# Single edits to a nanobody designed against a DUF559 domain-containing protein

Target, the DUF559 domain-containing protein from Stieleria neptunia: MLRNRRCRNQKFRREYPIAPYTVDFCCVDLKLIVEVDGKQLQTDEGRQYDQRRDQYLAEQGYQVVRIPGYEALRNPAAVRHQIEHAIDALL

Starting nanobody (VHH), with sequential numbering along each chain: QVQLVESGGGLVQAGGSLRLSCAASERSFSNFGMGWFRQAPGKEREFVAAISRSGRRTDYADSVKGRFTISRDNNKNTISLQMNSLKPEDTAVYYCAALSLLNRWREESGYSHWGQGTQVTVSS

Structure prediction before any mutation:
Amino acid sequence: MLRNRRCRNQKFRREYPIAPYTVDFCCVDLKLIVEVDGKQLQTDEGRQYDQRRDQYLAEQGYQVVRIPGYEALRNPAAVRHQIEHAIDALL
Amino acid sequence: QVQLVESGGGLVQAGGSLRLSCAASERSFSNFGMGWFRQAPGKEREFVAAISRSGRRTDYADSVKGRFTISRDNNKNTISLQMNSLKPEDTAVYYCAALSLLNRWREESGYSHWGQGTQVTVSS
């Protein structure tokens, strides 16, 4: 779906830099980030890192949709719906 | 960094109304979706209502739908929760929160910053 860089006529860029971070996908026009989580450890340090990163991105005006990588592979229709819903919420 | 302060709580008789407000200190307030949660004594914090950053989309818990209305004023950096037809079951501490994960706005884990809460008590 995001491999075509378009969803709801919105262009997404891969591996987009928002220093000091790099995000998986970003619709620059809407400031919408889509993150596909891989096999992340569910540790206290990992959760604190994600929380700080999410807070920073929000302070810069970005909104984040976080998709488990497992769900992206198993249920792409549900993932597409989540992304479309997020885009609609920002328009 | 985001600071949220709720106000407008108090004691009200069943059937009455209250309007809660949440003021944000962050100048980028208009970039955040926002939500209200509540916690009654001895219970887990539960979702009440959410509003998108544009205000065009809202969502409500089934238990408050039709009675509560969430709104926002981006010029004043505030959100409000108009609570009508209040019931004793609505008694709780009400919290406003700033959304960080757009696809999880019904879940506590979707929110990064929380207010201190304001008490709402509905007497029979």

All structures and outcomes were predicted by computation rather than measured, and may not reflect real binding.

## 1. S52L

This variant replaced binder Ser52, a CDR2 residue with no stable contact to the target. S52L was expected to leave the complex essentially unchanged. The leucine only grazed target Ala89, probably too little contact to matter, and the edit was not kept.

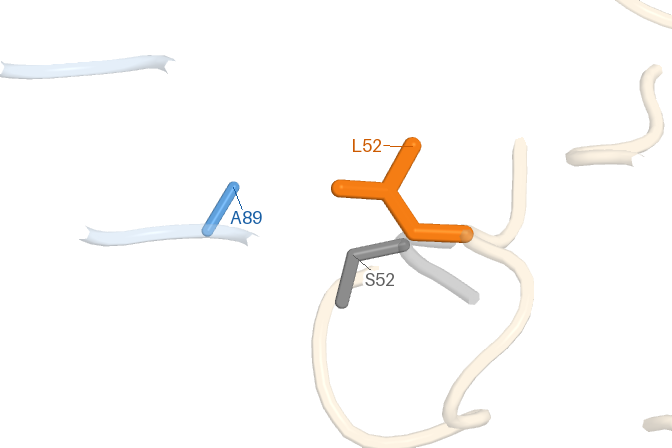
S52L beside target Ala89, with the old side chain in gray, the new one in orange and the target in blue. Only one of the repeated predictions is pictured each time, with dashes for its possible hydrogen bonds; a bond that most other predictions lack is treated as absent in the text.

## 2. R57K

Binder Arg57, in CDR2, rested against target Asp88 and Ala89. R57K likely left complex formation unaffected and was set aside. The lysine instead packed against and hydrogen-bonded to target His85, while binder Arg104 lost its bond to the backbone of target Arg66. Gains and losses may have cancelled.

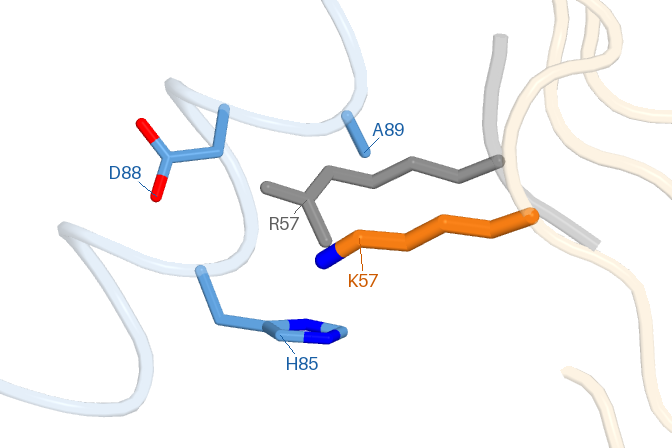
R57K with target His85, Asp88 and Ala89.

## 3. S52T

Binder Ser52, which lacked a lasting target contact, became threonine. S52T left the predicted hold on the target about as it was, so the parent sequence stood. The threonine just brushed target Ala89. Elsewhere, CDR3 gained contacts while binder Arg53 and Arg57 lost some, apparently with no net benefit.

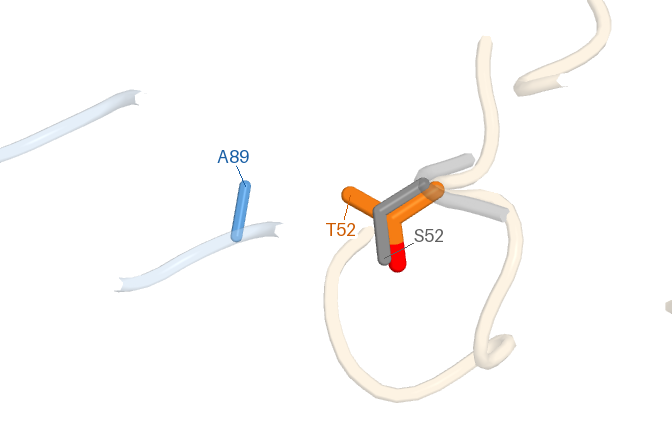
S52T beside target Ala89.

## 4. G33V

Binder Gly33, in CDR1, made only glancing contact with target Gln63. There was reason to expect that G33V made binding stronger, and the variant became the parent sequence.

The valine backbone hydrogen-bonded to target Gln63. Binder Ser52 settled against target Ala89, and binder Arg53 exchanged its contacts with target Gly61 and Gln63 for hydrogen bonds to the backbone of Ala89 and Leu90. Being less flexible than glycine, valine may have steadied CDR1 and the neighboring CDR2.

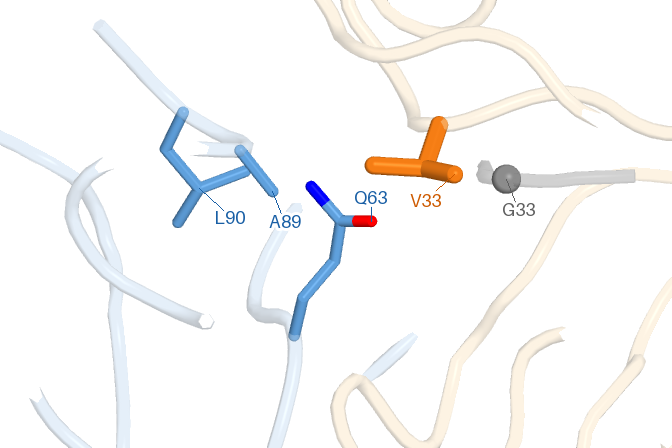
G33V with target Gln63, Ala89 and Leu90.

## 5. S54D

Binder Ser54, in CDR2, hydrogen-bonded to the backbone of target Leu91. S54D was expected to weaken the complex and was discarded. The aspartate found no lasting partner, and binder Val33, Ser52 and Arg53 also lost contacts. Leu91 ends the modelled target chain, so its terminal carboxylate, and perhaps nearby Asp88, may have repelled the added negative charge.

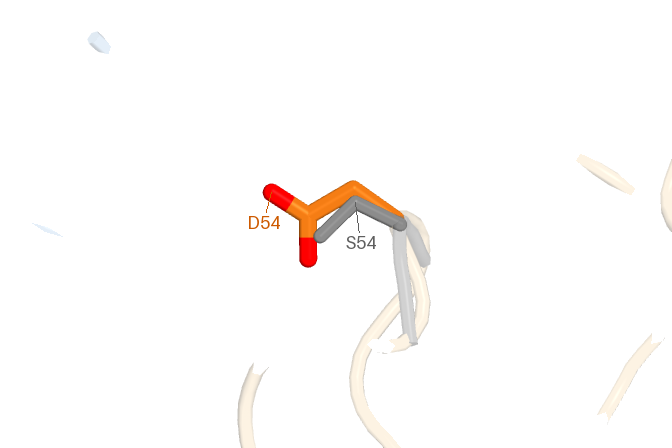
S54D, with the old binder laid onto the new pose and no target residue near enough to be drawn.

## 6. N103W

Binder Asn103, in CDR3, lay against target Val65 and hydrogen-bonded to Gln82 and the backbone of Arg66. N103W likely disfavored complex formation strongly and was dropped. The binder could no longer be placed reliably. The indole was plausibly too large for this spot between a target strand and helix.

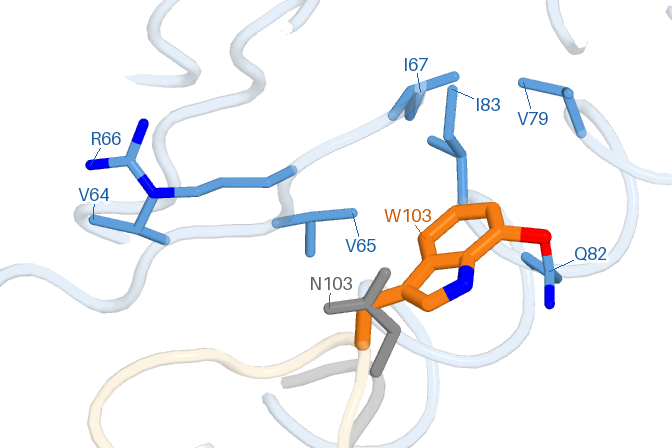
N103W among target Val65, Arg66, Ile67 and Gln82.

## 7. S52W

In the parent sequence, binder Ser52 now sat against target Ala89. S52W loosened the predicted hold on the target and was not retained. The binding pose became uncertain, so no new contacts could be assigned. Leucine and threonine had been tolerated before G33V, but tryptophan may have exceeded the space available.

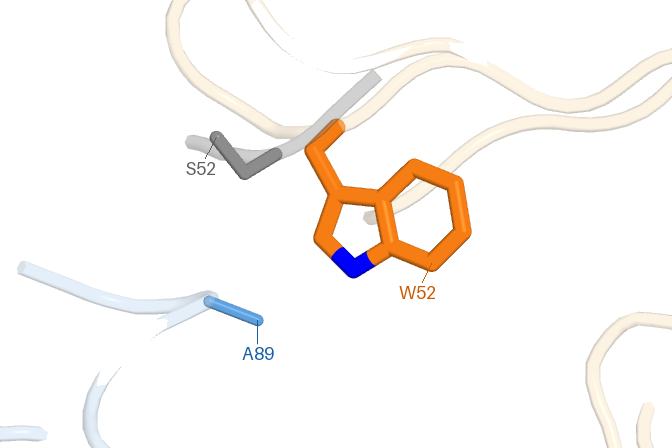
S52W beside target Ala89.

## 8. R56G

Binder Arg56, in CDR2, hydrogen-bonded to the backbone of target Leu91. There was reason to expect that R56G made binding neither stronger nor weaker, and the parent sequence stayed. Glycine kept no regular contact with the target, which suggested that this bond at the tip of the target chain contributed little.

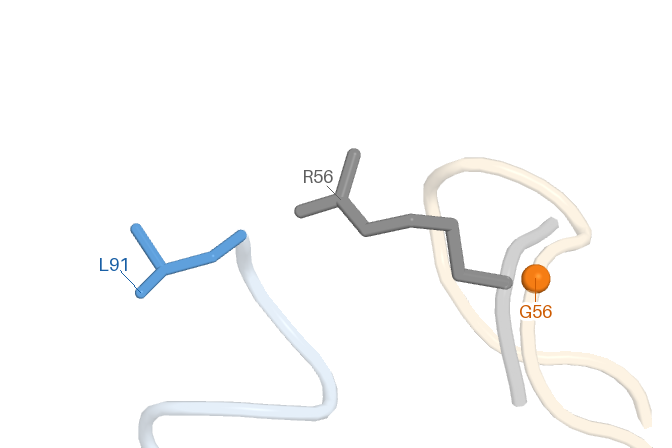
R56G near target Leu91.

## 9. L101S

Binder Leu101, in CDR3, packed against Val64 on a target strand. L101S was expected to weaken the complex severely and was discarded. No dependable binding pose emerged. A small, polar serine presumably could not cover the valine, implying that this hydrophobic contact helped anchor CDR3.

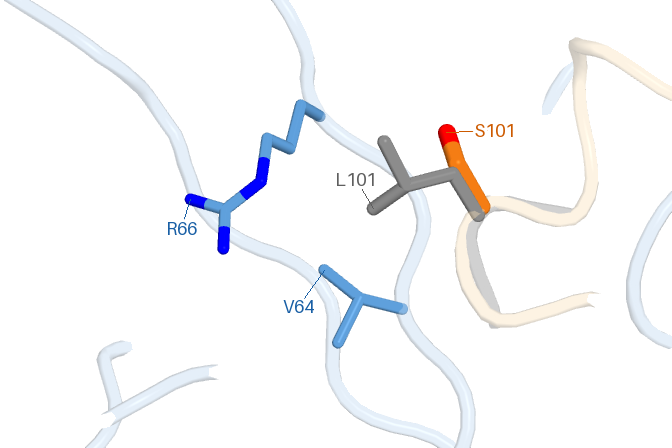
L101S with target Val64 and Arg66.

## 10. S54Y

Binder Ser54, hydrogen-bonded to the backbone of target Leu91, became tyrosine. S54Y likely favored complex formation and was carried forward alongside G33V. The tyrosine lay against target Leu90 and Leu91, and binder Arg56 also came to rest on Leu91. An uncharged aromatic ring apparently suited these leucines better than serine or aspartate.

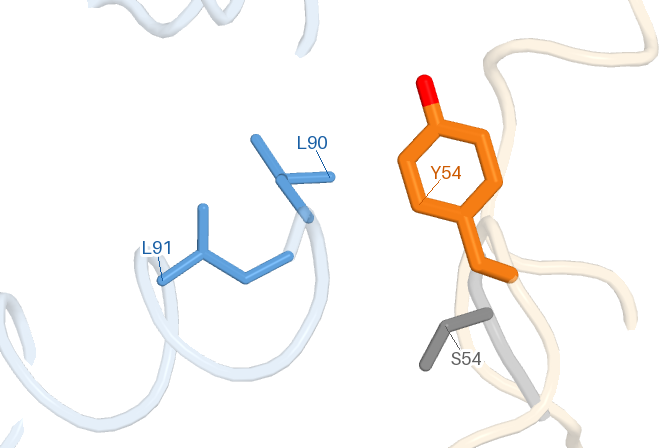
S54Y with target Leu90 and Leu91.

## 11. V33G

This edit returned binder Val33, whose backbone hydrogen-bonded to target Gln63, to glycine. V33G left the predicted hold much looser than that of the parent sequence, so valine stayed.

The glycine scarcely reached target Gln63, and binder Phe32 lost its packing there. Binder Arg53 lost its bonds to the backbone of target Leu30 and Ala89. A new contact between binder Ser112 and target Gln55 did not compensate. Valine thus seemed to organize its neighbors even with Tyr54 present in the binder.

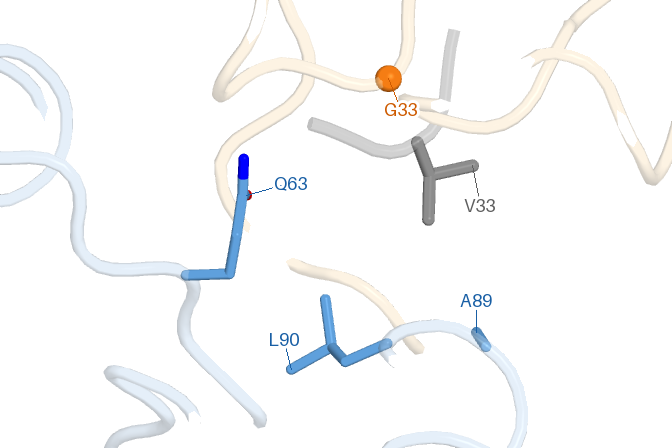
V33G with target Gln63, Ala89 and Leu90.

## 12. N103L

Leucine replaced binder Asn103, which touched target Val65 and hydrogen-bonded to Gln82 and the Arg66 backbone. There was reason to expect that N103L left binding about as strong, and it was not adopted. The leucine packed against target Val65 and Gln82 without either hydrogen bond. At a similar side-chain size, nonpolar contact could apparently stand in for those bonds.

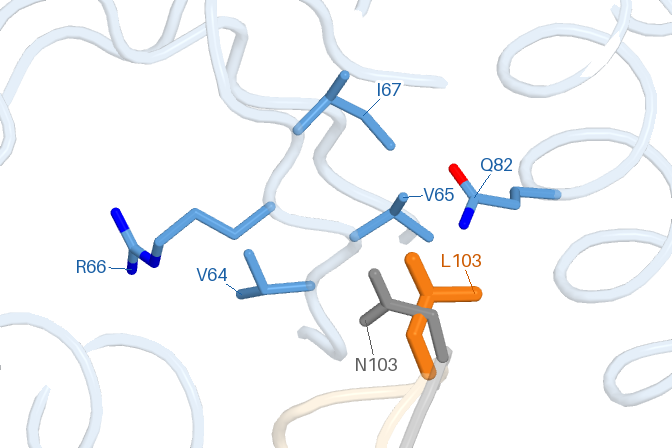
N103L among target Val65, Arg66 and Gln82.

## 13. Y54E

Binder Tyr54 covered target Leu90 and Leu91. Y54E was expected to weaken the complex greatly and was not kept. The glutamate retained only the Leu91 contact, and binder Val33, Arg53 and Arg56 also lost interactions. As with aspartate, negative charge seemed ill suited to this end of the target, here compounded by loss of the ring.

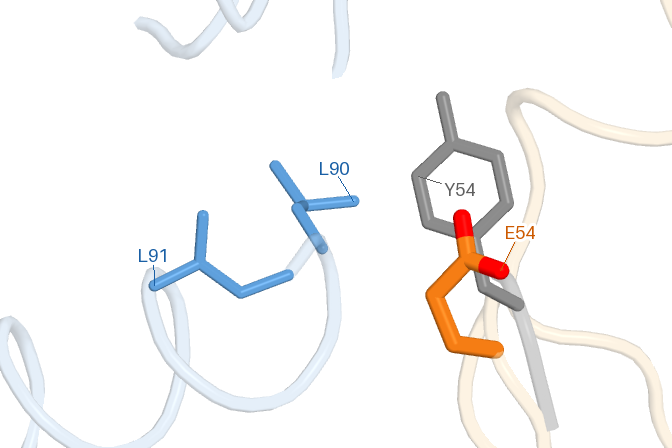
Y54E with target Leu90 and Leu91.

## 14. N103G

This edit removed the side chain of binder Asn103, which contacted target Val65, Arg66 and Gln82. N103G likely disfavored complex formation by a wide margin and was dropped. The glycine held no persistent contact, and binder Asn31 lost its backbone bond to target Gln63. Taken with the tryptophan and leucine variants, this pointed to a need for a medium-sized side chain.

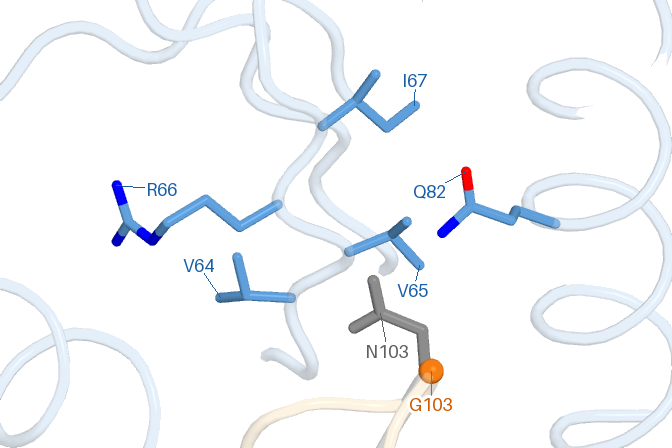
N103G among target Val65, Arg66 and Gln82.

## 15. R56K

Binder Arg56 leaned on target Leu91. R56K left the predicted hold much as it was, and the parent sequence was retained. Lysine made the same contact, as might be expected of another long, positively charged side chain at an apparently undemanding position.

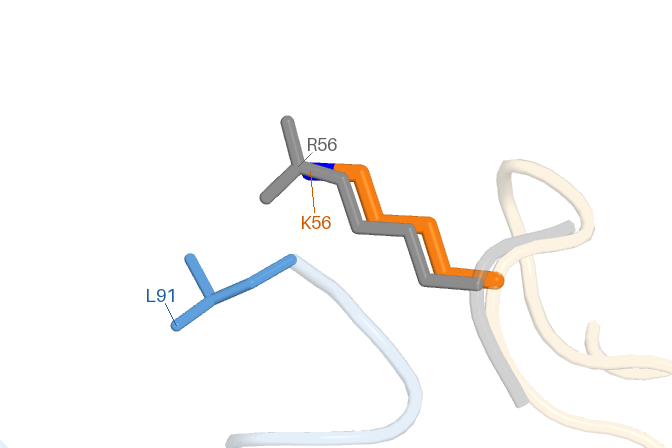
R56K beside target Leu91.

## 16. S100F

Binder Ser100, in CDR3, formed a backbone-to-backbone hydrogen bond with target Val64. There was reason to expect that S100F made binding far stronger, and it joined G33V and S54Y in the parent sequence.

The phenylalanine kept that bond and packed against target Asp54, Leu57 and Ala58 on a helix, as well as Val64 on the strand. Binder Leu101 also gained contact with target Arg66. The ring probably filled a largely nonpolar space that serine had left open.

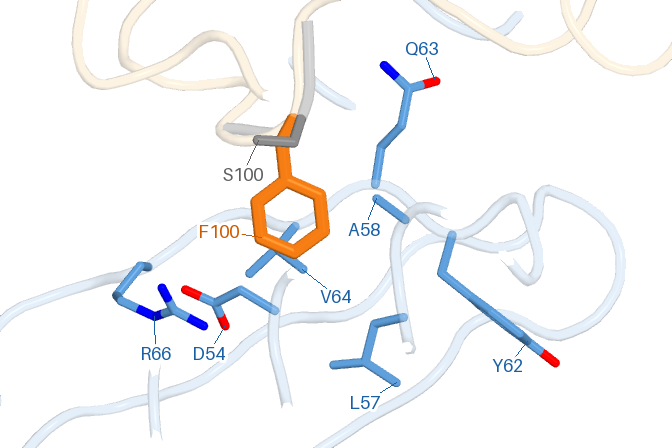
S100F among target Asp54, Leu57, Ala58 and Val64.

## 17. R56L

Binder Arg56 both rested on target Leu91 and hydrogen-bonded to its backbone. R56L was expected to leave the complex essentially unchanged and was set aside. The leucine made only marginal contact with Leu91. With glycine and lysine also tolerated, neither charge nor length seemed important here.

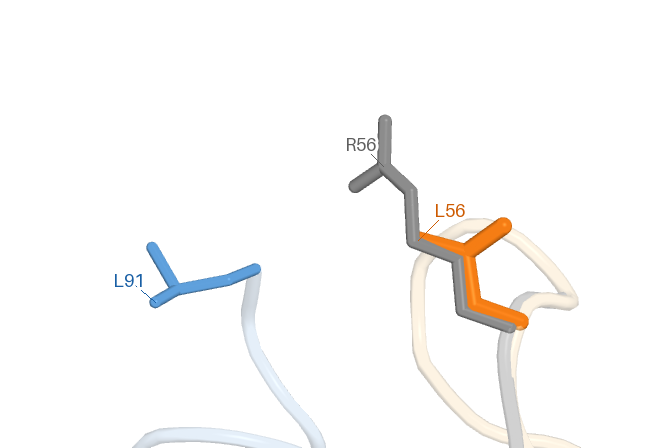
R56L near target Leu91.

## 18. L102F

Binder Leu102, in CDR3, packed against target Gln63, Ala86 and Leu90 and paired its backbone with that of Val64. L102F likely disfavored complex formation and was discarded.

The phenylalanine kept these contacts and also reached target Leu32 and Val65. However, binder Arg56, Asn103 and Trp105 lost their packing on target Leu91, Val65 and Ala89, respectively. The larger ring may have displaced its neighbors from a site that leucine already filled.

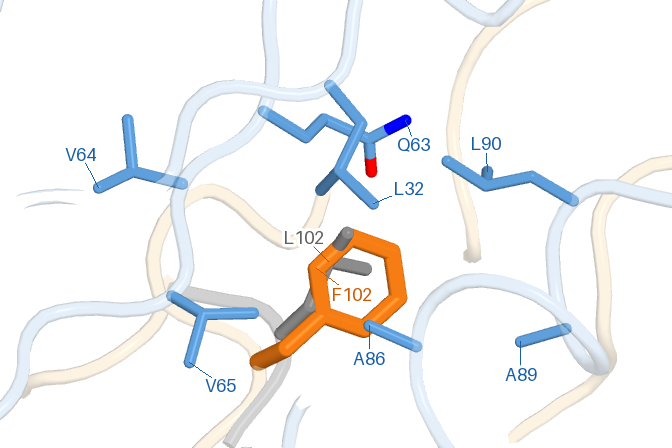
L102F among target Leu32, Gln63, Val65, Ala86 and Leu90.

## 19. F100R

Binder Phe100 nestled among target Asp54, Leu57, Ala58 and Val64. F100R left the predicted hold looser, so phenylalanine stayed. The arginine kept the backbone bond to target Val64 and formed a salt bridge with Asp54, but lost the packing on Leu57, Ala58 and Val64 and approached the positively charged Arg66. The salt bridge apparently could not offset these costs.

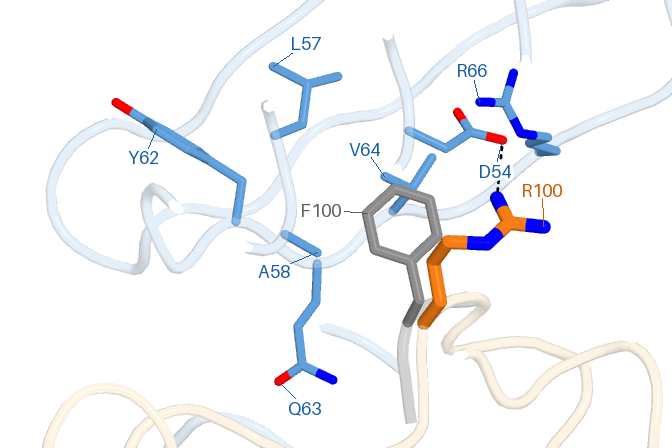
F100R among target Asp54, Leu57, Ala58, Val64 and Arg66.

## Final design and the target's preferences

The best design combined G33V, S54Y and S100F. It had a confidently modelled interface and was predicted to bind far better than the starting nanobody.

Final sequence: QVQLVESGGGLVQAGGSLRLSCAASERSFSNFVMGWFRQAPGKEREFVAAISRYGRRTDYADSVKGRFTISRDNNKNTISLQMNSLKPEDTAVYYCAALFLLNRWREESGYSHWGQGTQVTVSS

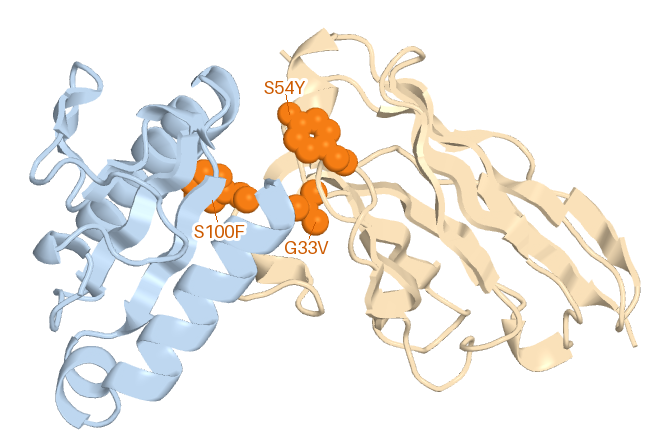
The whole final complex, with the target in pale blue, the binder in pale orange and side chains that differ from the start as orange spheres.

The predictions favored an interface centered on binder positions 100 to 103, running along the target strand from Gln63 to Arg66 and secured by backbone hydrogen bonds. They favored an aromatic ring at 100 against target Leu57, Ala58 and Val64, leucine at 101 and 102, and a medium-sized residue, asparagine or leucine, at 103. Outside CDR3, they preferred valine at binder position 33, apparently to support the loops, and tyrosine at 54 over target Leu90 and Leu91. Binder position 56 accepted every replacement tried, and 57 accepted lysine.

The predictions disfavored negative charge at binder position 54, glycine at 33 or 103, serine at 101, arginine in place of the ring at 100, and excess bulk at 52, 102 or 103. Overall, they favored nonpolar side chains sized to the available space, provided that neighboring contacts stayed intact.